Sequence changes in a nanobody against a fish-egg lectin-like protein

Target, the fish-egg lectin-like protein of Synchiropus splendidus: MKTAIALLLLSCFLAASHAFRCEEAPRYYGLRQFDAGQGMLVATNRYRTLMLTGTHWSLLSYQRFRHISIGRSGLWATDSSNKLFKMVGSKFLEATGLKLKVVAAGGNDFLMGVRASDNRTVCVRGSSALHYKGVGSVSWVLKTNIMKEISCGQNRCWAVDSSNRVYVMWNINQYCGGTSWVRVTGTSLKSVKVGQDGTVFGVMPNGVVCERRGITNSNPRGSSWREFPMCIAVDRLAYDLGRLWIASKSGLLLECRR

Starting nanobody, numbered sequentially along the chain: EVQLVESGGGLVQPGGSLRLSCAASGFTFSGSIMSWVRQAPGKGLEWVATILAIFPMTYYVDSVKGRFTISRDNAKKSLYLQMNSLRAEDTAVYYCARLQYVAGGRFRLDDIDHRGQGTLVTVSS

In silico complex, binder last:
């Protein structure tokens, strides 16, 4: 195990000069889910919410969350009962009136989520997303389509459905305007992530990482997918501002740069 | 254009105090991770302290813990470093810096995307 892991990491380091250079990050035992945003990497396991700081995972909360998202509107999370929380000060406080399986906080002035009752997508307006103070409910609207995972950049969101089909929505604003979900073809993804710089990465079902190419203001869905076979089979990823974080099912976490 | 302007350096005796300030402009200050780094004579840059944007969290290099306090005022777009119980080894040029990342191993110099001109702090008896 350790020798094979060491050889794999050395192979990644030696081979990564063409696309990515990867380094092992501190191991996060029981790693369940993580997100990158605002220059930070936050994560959950079965018992705690943590932030990666230097060579350590620092405790953020003893509260147990299924899904955590970090963005301009703050640190938002959902628990196993699909309750929605925002970190306000040093505590995660419940926002009522909406139960979500997934929350996406990467947008400038809105949240996206997957509603727990029917998996339909919802958008939380900027009046709540930016200014929720830790009491009461949030202001939200129903969007179309059923999705399993959503990730948002500044004003665009990318999503995958239960059949691993990929979609994008753009021109999203604080009032939850924007387009409908538009299908993006060319590959199937079990997971998709959007950075605040607009870069889009995904994980194919076979664990291959890909990047959406050709994204512009006039072509927000982009033009093609570029595959990056990594030295590990990737289970989960996060991306922010030139840092790609990839994890295997066993919890091996790598920080990658181009 | 991003600008970071440090002030408040000077000559101080050991055991003394100084408060450094950094005026920021040209970017969304309240959403940015900010740090102080320093460079002692003849040495490389050393990370000193970081304050997060969204969370009320601060971090310090071990040599300054309990003596230095980083803080920010988002309304004034200003970053501060209160330095108490100063020692000769604190003599350095201090820089206000914007970081892209706090994760990815240690606070790396490569993660600084903008840095000011610096302000000299001299601690001598």
């Amino acid at each position: 195990m350790k020798t094979a892991i060491a050889l794999l990491l050395l192979s990644c380091f030696l081979a990564a000069s063409h696309a990515f250079r990867c380094e092992e990050a501190p191991r996060y035992y029981g790693l369940r889910q993580f997100d990158a945003g605002q220059g930070m990497l936050v994560a959950t396991n079965r018992y705690r919410t943590l932030m990666l700081t230097g060579t350590h995972w620092s405790l953020l909360s003893y509260q147990r969350f299924r899904h955590i998202s970090i963005g301009r509107s703050g640190l938002w999370a959902t628990d196993s009962s699909n309750k929605l929380f925002k970190m306000v000060g040093s505590k995660f406080l419940e926002a009522t009136g909406l139960k979500l399986k997934v929350v996406a906080a990467g947008g400038n002035d809105f949240l996206m989520g997957v509603r727990a009752s029917d998996n339909r997508t919802v958008c939380v307006r900027g009046s709540s997303a930016l200014h929720y103070k830790g009491v009461g409910s949030v202001s939200w609207v129903l969007k179309t389509n059923i999705m399993k995972e959503i990730s948002c950049g500044q004003n665009r969101c990318w999503a995958v459905d239960s059949s691993n089909r990929v979609y994008v929505m753009w021109n999203i604003n604080q009032y939850c305007g924007g387009t409908s979900w538009v299908r993006v073809t060319g590959t199937s993804l079990k997971s998709v992530k959007v950075g605040q710089d607009g870069t889009v990465f995904g994980v194919m079902p076979n664990g291959v990482v890909c990047e959406r190419r050709g994204i512009t203001n006039s072509n927000p869905r982009g033009s093609s997918w570029r595959e990056f076979p990594m030295c590990i089979a990737v289970d989960r990823l996060a991306y922010d501002l030139g840092r790609l974080w990839i994890a295997s099912k066993s919890g091996l976490l790598l920080e990658c740069r181009r | 254009e991003v600008q970071l302007v440090e002030s408040g350096g000077g000559l101080v005796q050991p055991g003394g105090s100084l408060r450094l300030s950094c005026a920021a402009s040209g970017f969304t200050f309240s959403g940015s991770i900010m740090s102080w780094v320093r460079q002692a004579p003849g040495k490389g840059l050393e990370w000193v302290a970081t304050i997060l944007a969204i969370f009320p969290m601060t971090y310090y290099v071990d040599s300054v813990k309990g003596r230095f306090t980083i803080s920010r005022d988002n309304a004034k777009k200003s970053l501060y470093l209160q330095m108490n119980s100063l020692r000769a080894e604190d003599t350095a040029v201090y820089y206000c810096a914007r970081l892209q990342y706090v994760a990815g191993g240690r606070f790396r110099l490569d993660d600084i995307d903008h840095r000011g001109q610096g302000t000299l702090v001299t601690v001598s008896s």

All structures and outcomes here are computed predictions, and none has been confirmed by experiment.

1. With M57K applied in CDR2, predicted binding to the target is about maintained. The binder's methionine rests against target M51 and L60, whereas lysine makes a hydrogen bond to the backbone of target L59, and binder F107 comes to lie on target G54. The gains seem to offset the lost hydrophobic contact. The starting design remains the reference, meaning the best design so far, on which each new variant is built.

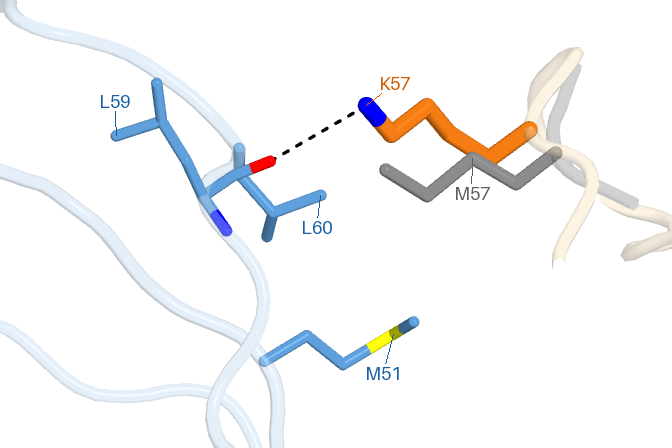
M57K, with the old side chain in gray, the new one in orange, and target M51, L59 and L60 in blue. Dashes in these pictures mark polar contacts in a single prediction; the discussion ignores those that don't recur across predictions.

2. Where R108E is made in CDR3, the binder's predicted affinity slips. The arginine forms salt bridges with target E23 and E255, although it also lies near the target's positive R243 and R257. Glutamate would presumably be repelled by those acidic partners, but the variant cannot be placed reliably on the target, so its contacts are unknown. R108 stays.

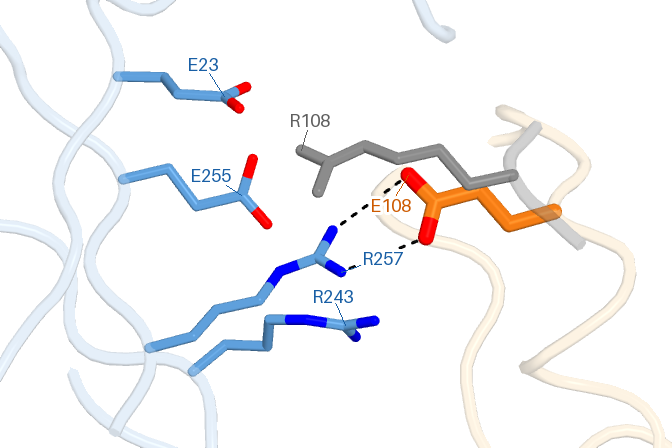
R108E, shown with target E23, R243, E255 and R257.

3. Versus the reference, the P56Y variant is predicted to be the weaker binder. This CDR2 proline sits against G89 in a target loop, and no dependable binding arrangement emerges with tyrosine. Proline is compact and restricts its own backbone, so either added bulk or a looser loop could be responsible. The change is dropped.

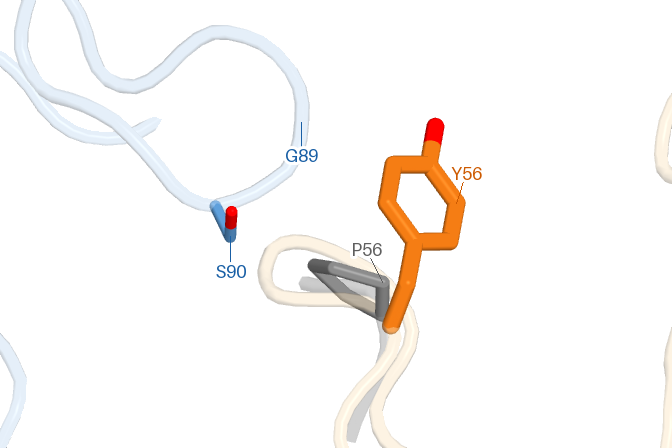
P56Y, shown with target G89 and S90.

4. With Y59R in CDR2 and A103V in CDR3 applied together, binding is expected to be reduced. Binder Y59 lies on target M51 and T53, while binder A103 only grazes target G39, L41, L52, W245 and E255. The variant's placement is uncertain, and the cost of losing the ring cannot be separated from that of enlarging the alanine. Neither change is kept.

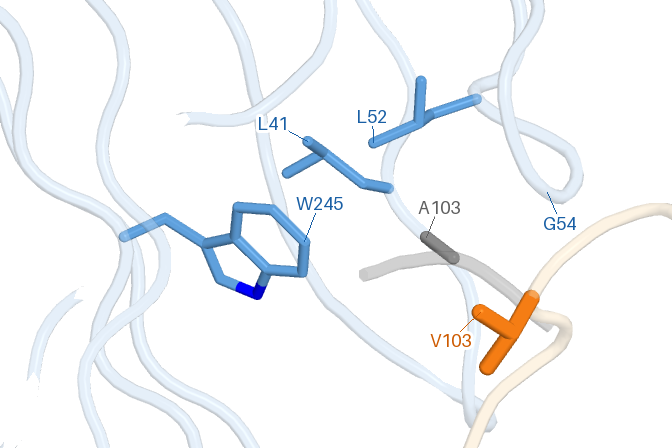
A103V, with the variant laid onto the earlier design's pose, beside target L41, L52, G54 and W245.

5. Where V102K is made in CDR3, modelled affinity falls. The valine's backbone forms hydrogen bonds with the backbones of target G39 and G54, and the lysine variant yields no trustworthy complex. Backbone pairing requires a close approach, which a long, charged side chain may obstruct. The reference is unchanged.

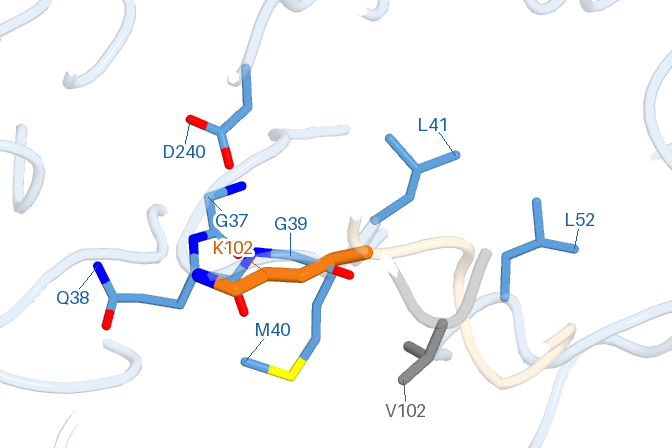
V102K, with the variant laid onto the earlier design's pose, among target residues including G39, M40, L52 and D240.

6. Compared with the reference, the F55I variant is predicted to be the stronger binder. In CDR2, phenylalanine contacts a hydrophobic patch made of target M40, M51, I70, L75 and M87. Isoleucine contacts target M40, L60 and I70, and binder M57 loses touch with target M51. The contacts alone do not explain the gain, though a smaller, branched side chain may fit the patch more comfortably. F55I is carried forward.

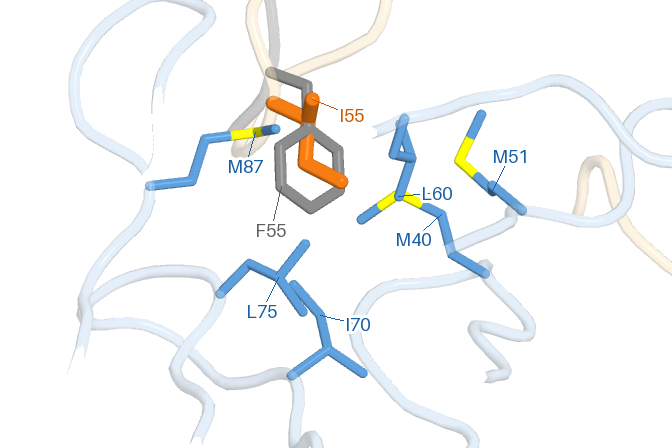
F55I, shown with target M40, M51, L60, I70, L75 and M87.

7. With I54S in CDR2 and G105Q in CDR3 applied, predicted binding is greatly reduced. Binder I54 nestles against target Q38, M40, I70 and G74, and binder G105 pairs backbone to backbone with target G54. The variant has no reliable placement. Serine gives up nonpolar surface and glutamine adds bulk at a close approach, so either could do the damage. Both are discarded.

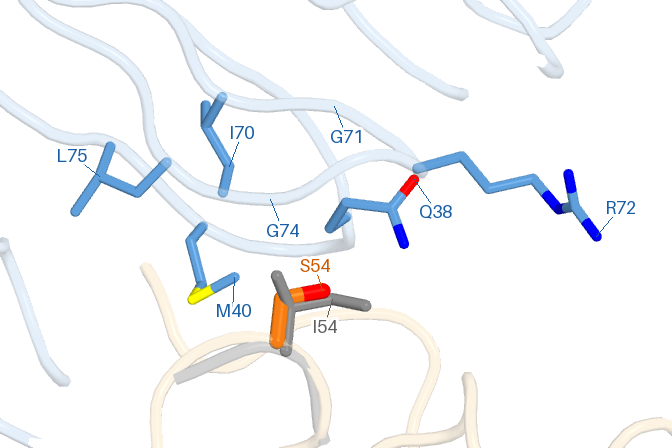
I54S, shown with target residues including Q38, M40, I70 and G74.

8. Where D111K is made in CDR3, computed affinity is roughly preserved. The aspartate's salt bridge with target R243 disappears, and lysine finds no lasting partner. Binder G105 also loses its hydrogen bond to target G54, while binder R108 no longer sits close to the like-charged target R257. The salt bridge may contribute little, or reduced repulsion may compensate for its loss. The reference keeps D111.

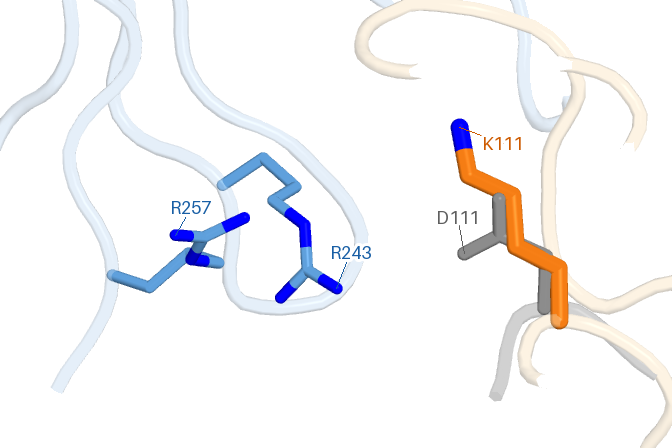
D111K, shown with target R243 and R257.

9. Versus the reference, the variant with Q100R and G105V, both in CDR3, is modelled as the stronger binder. Position 100 only brushes target G39, before and after. At position 105, glycine's backbone bond to target G54 gives way to valine's contacts with target E23, A25 and E255, plus a hydrogen bond from its backbone to E255. Target R257 gains packing from binder R108 and a salt bridge from binder D111, while binder I54, Y59 and A103 each lose some contact. The valine's new contacts offer a plausible explanation, but neither change is tested alone, so the gain belongs to the pair. Both are carried forward.

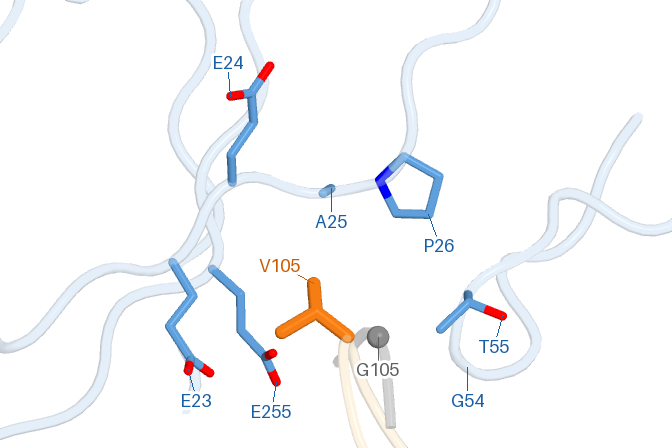
G105V, shown with target residues including E23, A25, G54 and E255.

10. With V102A applied, predicted binding is enhanced. Alanine keeps the backbone hydrogen bond that valine makes with target G39, so the contacts reveal no cause. Taken with the lysine result, this suggests that the position works through its backbone and is best served by a small side chain. V102A joins the reference.

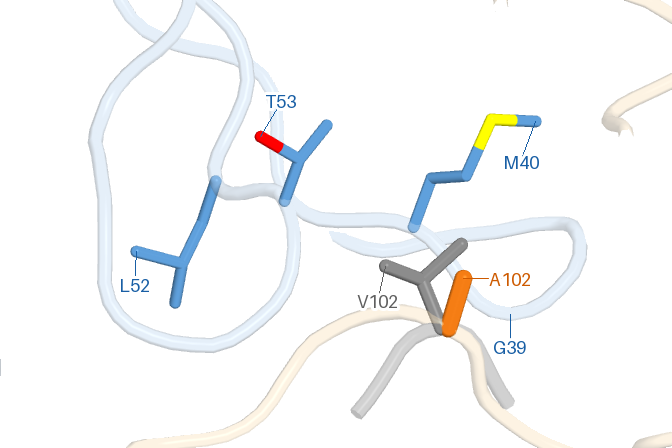
V102A, shown with target G39, M40, L52 and T53.

11. Where M57F is made, the binder's predicted affinity climbs. Methionine at this stage touches target S58 and L60, and phenylalanine keeps these while also reaching target M51 and T53. Among other adjustments, binder L52 gains contact with target M40 and binder Y101 with target R257, while binder I55 leaves target L60 and binder V105 loses its hydrogen bond. A broad, rigid ring probably covers these target strands better than flexible methionine or lysine does. M57F is carried forward.

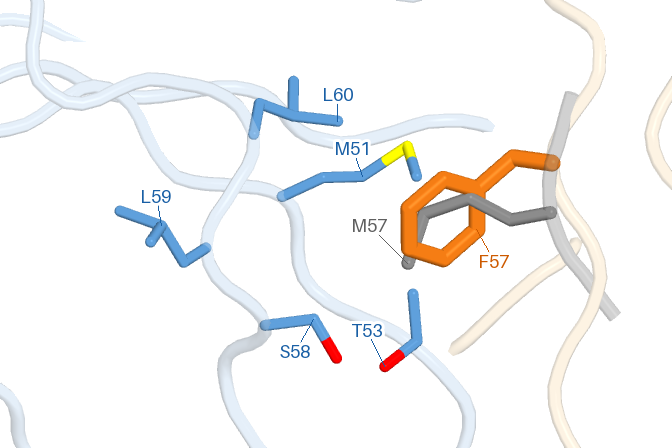
M57F, shown with target M51, T53, S58, L59 and L60.

12. Against the reference, the Y101K variant is predicted to be a far weaker binder. This CDR3 tyrosine forms a hydrogen bond to the backbone of target L241 and lies against target R243 and R257. Lysine merely skims target G39, D240 and L241. The binder shifts, and its A102 loses the backbone bonds to target G39 and G54. A positive charge is presumably unwelcome beside the target's arginines, and new salt bridges from binder R106 and D110 do not make up the loss. Y101 stays.

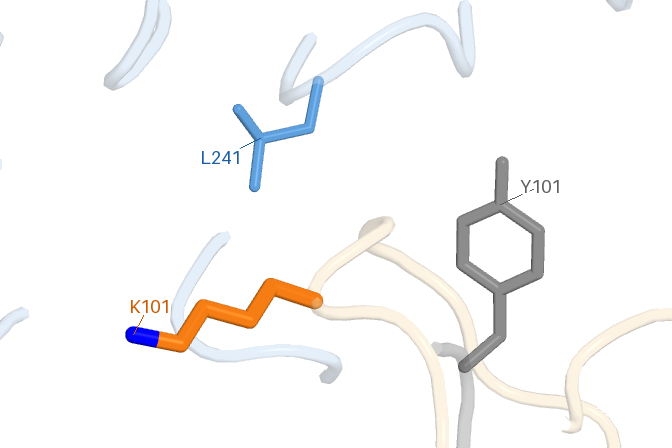
Y101K, with the old binder laid onto the new pose, beside target L241.

13. With Y101F applied, binding is expected to hold about level. Phenylalanine lacks the hydroxyl and loses the hydrogen bond to target L241, but it stays against target R243 and R257 and also contacts target G39, D240 and L241. Binder V105 regains its bond to target E255, while binder A102 loses its bond to target G54. Set beside Y101K, this implies that the ring matters more than the hydroxyl. The reference retains tyrosine.

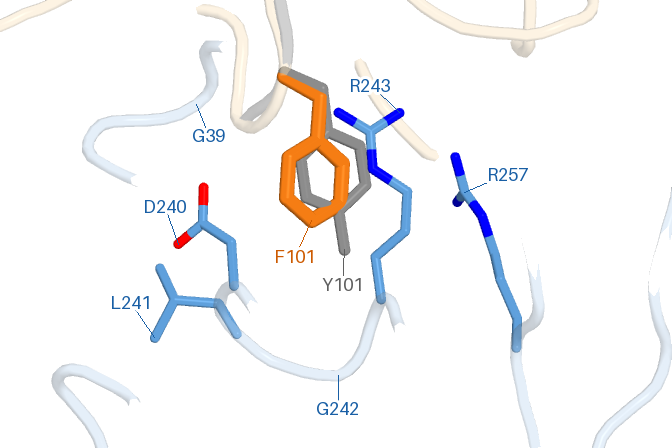
Y101F, shown with target G39, D240, L241, G242, R243 and R257.

14. Where A102N is made, computed affinity drops sharply. Alanine's backbone bonds to target G39 and G54 are lost, and asparagine makes only glancing contact with target G39, M40 and R243. The binder settles differently, with its I55 leaving target M51 and its Y101 leaving target R257. Since alanine outranks valine, and lysine and asparagine both lose ground, the site appears to favor a small, nonpolar residue. The change is dropped.

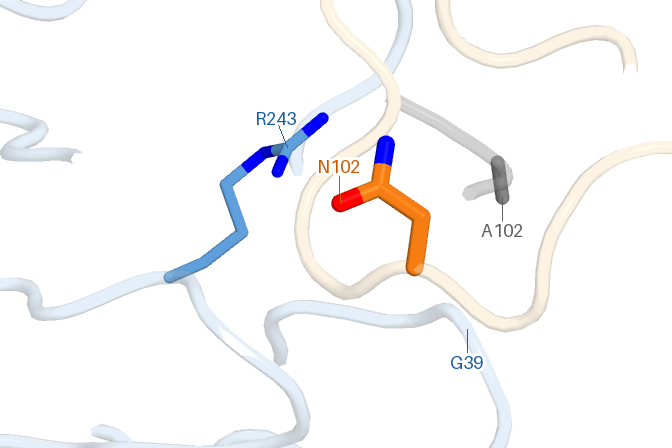
A102N, with the old binder laid onto the new pose, beside target G39 and R243.

15. Versus the current reference, the R108E variant is again predicted to be the weaker binder. This time its contacts can be read. Glutamate gives up arginine's salt bridges with target E23 and E255 and sits near the like charge of E23, although it gains a salt bridge with target R257. Binder A102 also loses its bond to target G54. In this patch of mixed charge, pairing with the acids seems to be worth more than pairing with the arginine. R108 is retained.

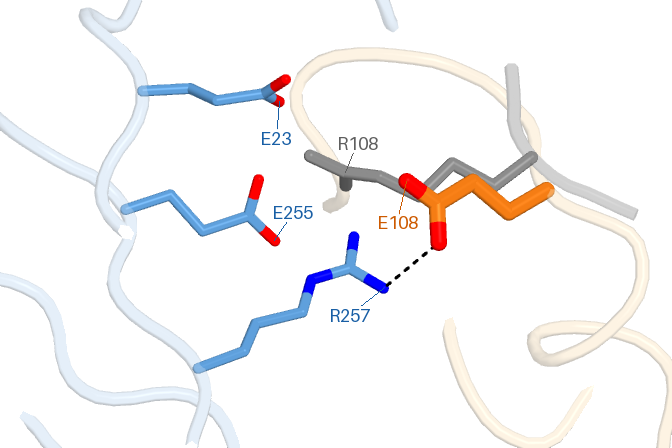
R108E, shown with target E23, E255 and R257.

16. With L52F applied in CDR2, predicted binding is essentially maintained. The binder's leucine touches target M40 and M51, and phenylalanine extends this to target T53. Binder W47, I55 and Y59 gain contacts, while binder Y101 and A103 lose some. The position seems to accept a larger hydrophobic side chain without profiting from it, and leucine stays.

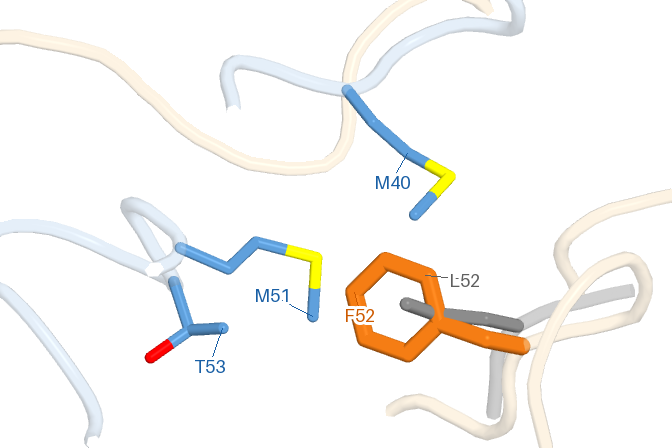
L52F, shown with target M40, M51 and T53.

17. Where Y101R and R108Y are made together, modelled affinity falls steeply. Arginine at 101 forms a hydrogen bond with target Q38 in place of tyrosine's contacts with target L241, R243 and R257. Tyrosine at 108 finds no stable partner, so that position's salt bridges with target E23 and E255 vanish, and the binder shifts on the target. Earlier variants suggest that both the ring at 101 and the charge at 108 matter, but their shares of this loss cannot be separated. Neither change is kept.

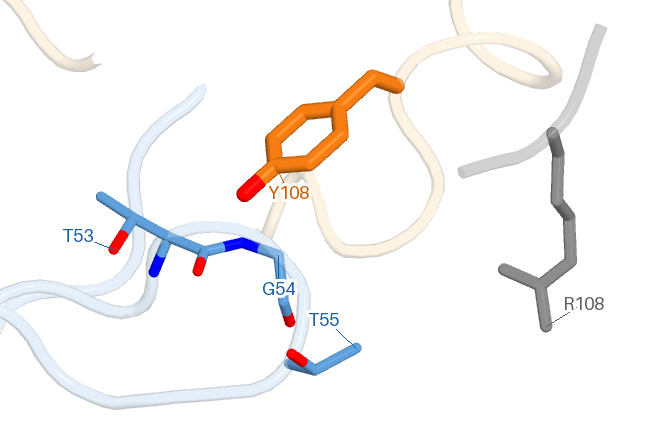
R108Y, with the old binder laid onto the new pose, beside target T53, G54 and T55.

The best design of the series carries F55I, M57F, Q100R, V102A and G105V. It is predicted to bind far better than the starting nanobody, and its interface is modelled with confidence.

Its sequence: EVQLVESGGGLVQPGGSLRLSCAASGFTFSGSIMSWVRQAPGKGLEWVATILAIIPFTYYVDSVKGRFTISRDNAKKSLYLQMNSLRAEDTAVYYCARLRYAAGVRFRLDDIDHRGQGTLVTVSS

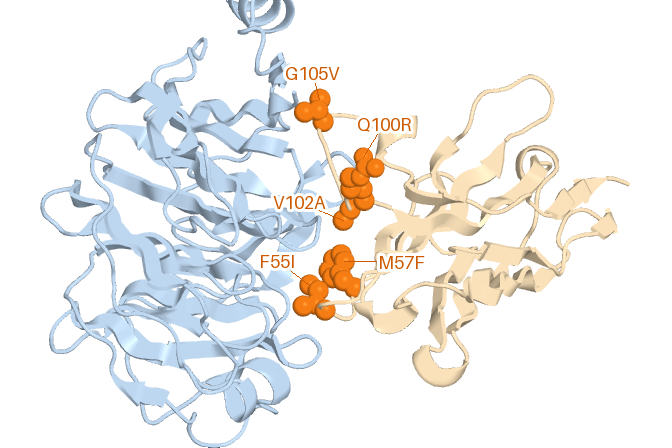
The whole final complex, with the target in pale blue, the binder in pale orange and the side chains that differ from the start as orange spheres.

Against this target, the predictions favor a hydrophobic CDR2 covering the surface around target M40, M51, L60, I70 and M87. Fit seems to count for more than size: binder position 55 does better with isoleucine than phenylalanine, position 57 does best with phenylalanine, and position 52 takes leucine or phenylalanine. Binder P56 is worth keeping, as are probably I54 and Y59, though these are altered only alongside other changes.

In CDR3, the predictions favor an aromatic ring at 101 against target R243 and R257, alanine at 102 with its backbone paired to target G39 and G54, and arginine at 108 facing target E23 and E255. Binder R100 and V105 are favored as a pair, while position 111 tolerates charge reversal. The changes to avoid, on these predictions, are a positive residue in place of the ring at 101, a long or polar side chain at 102, an acid at 108 and tyrosine at 56.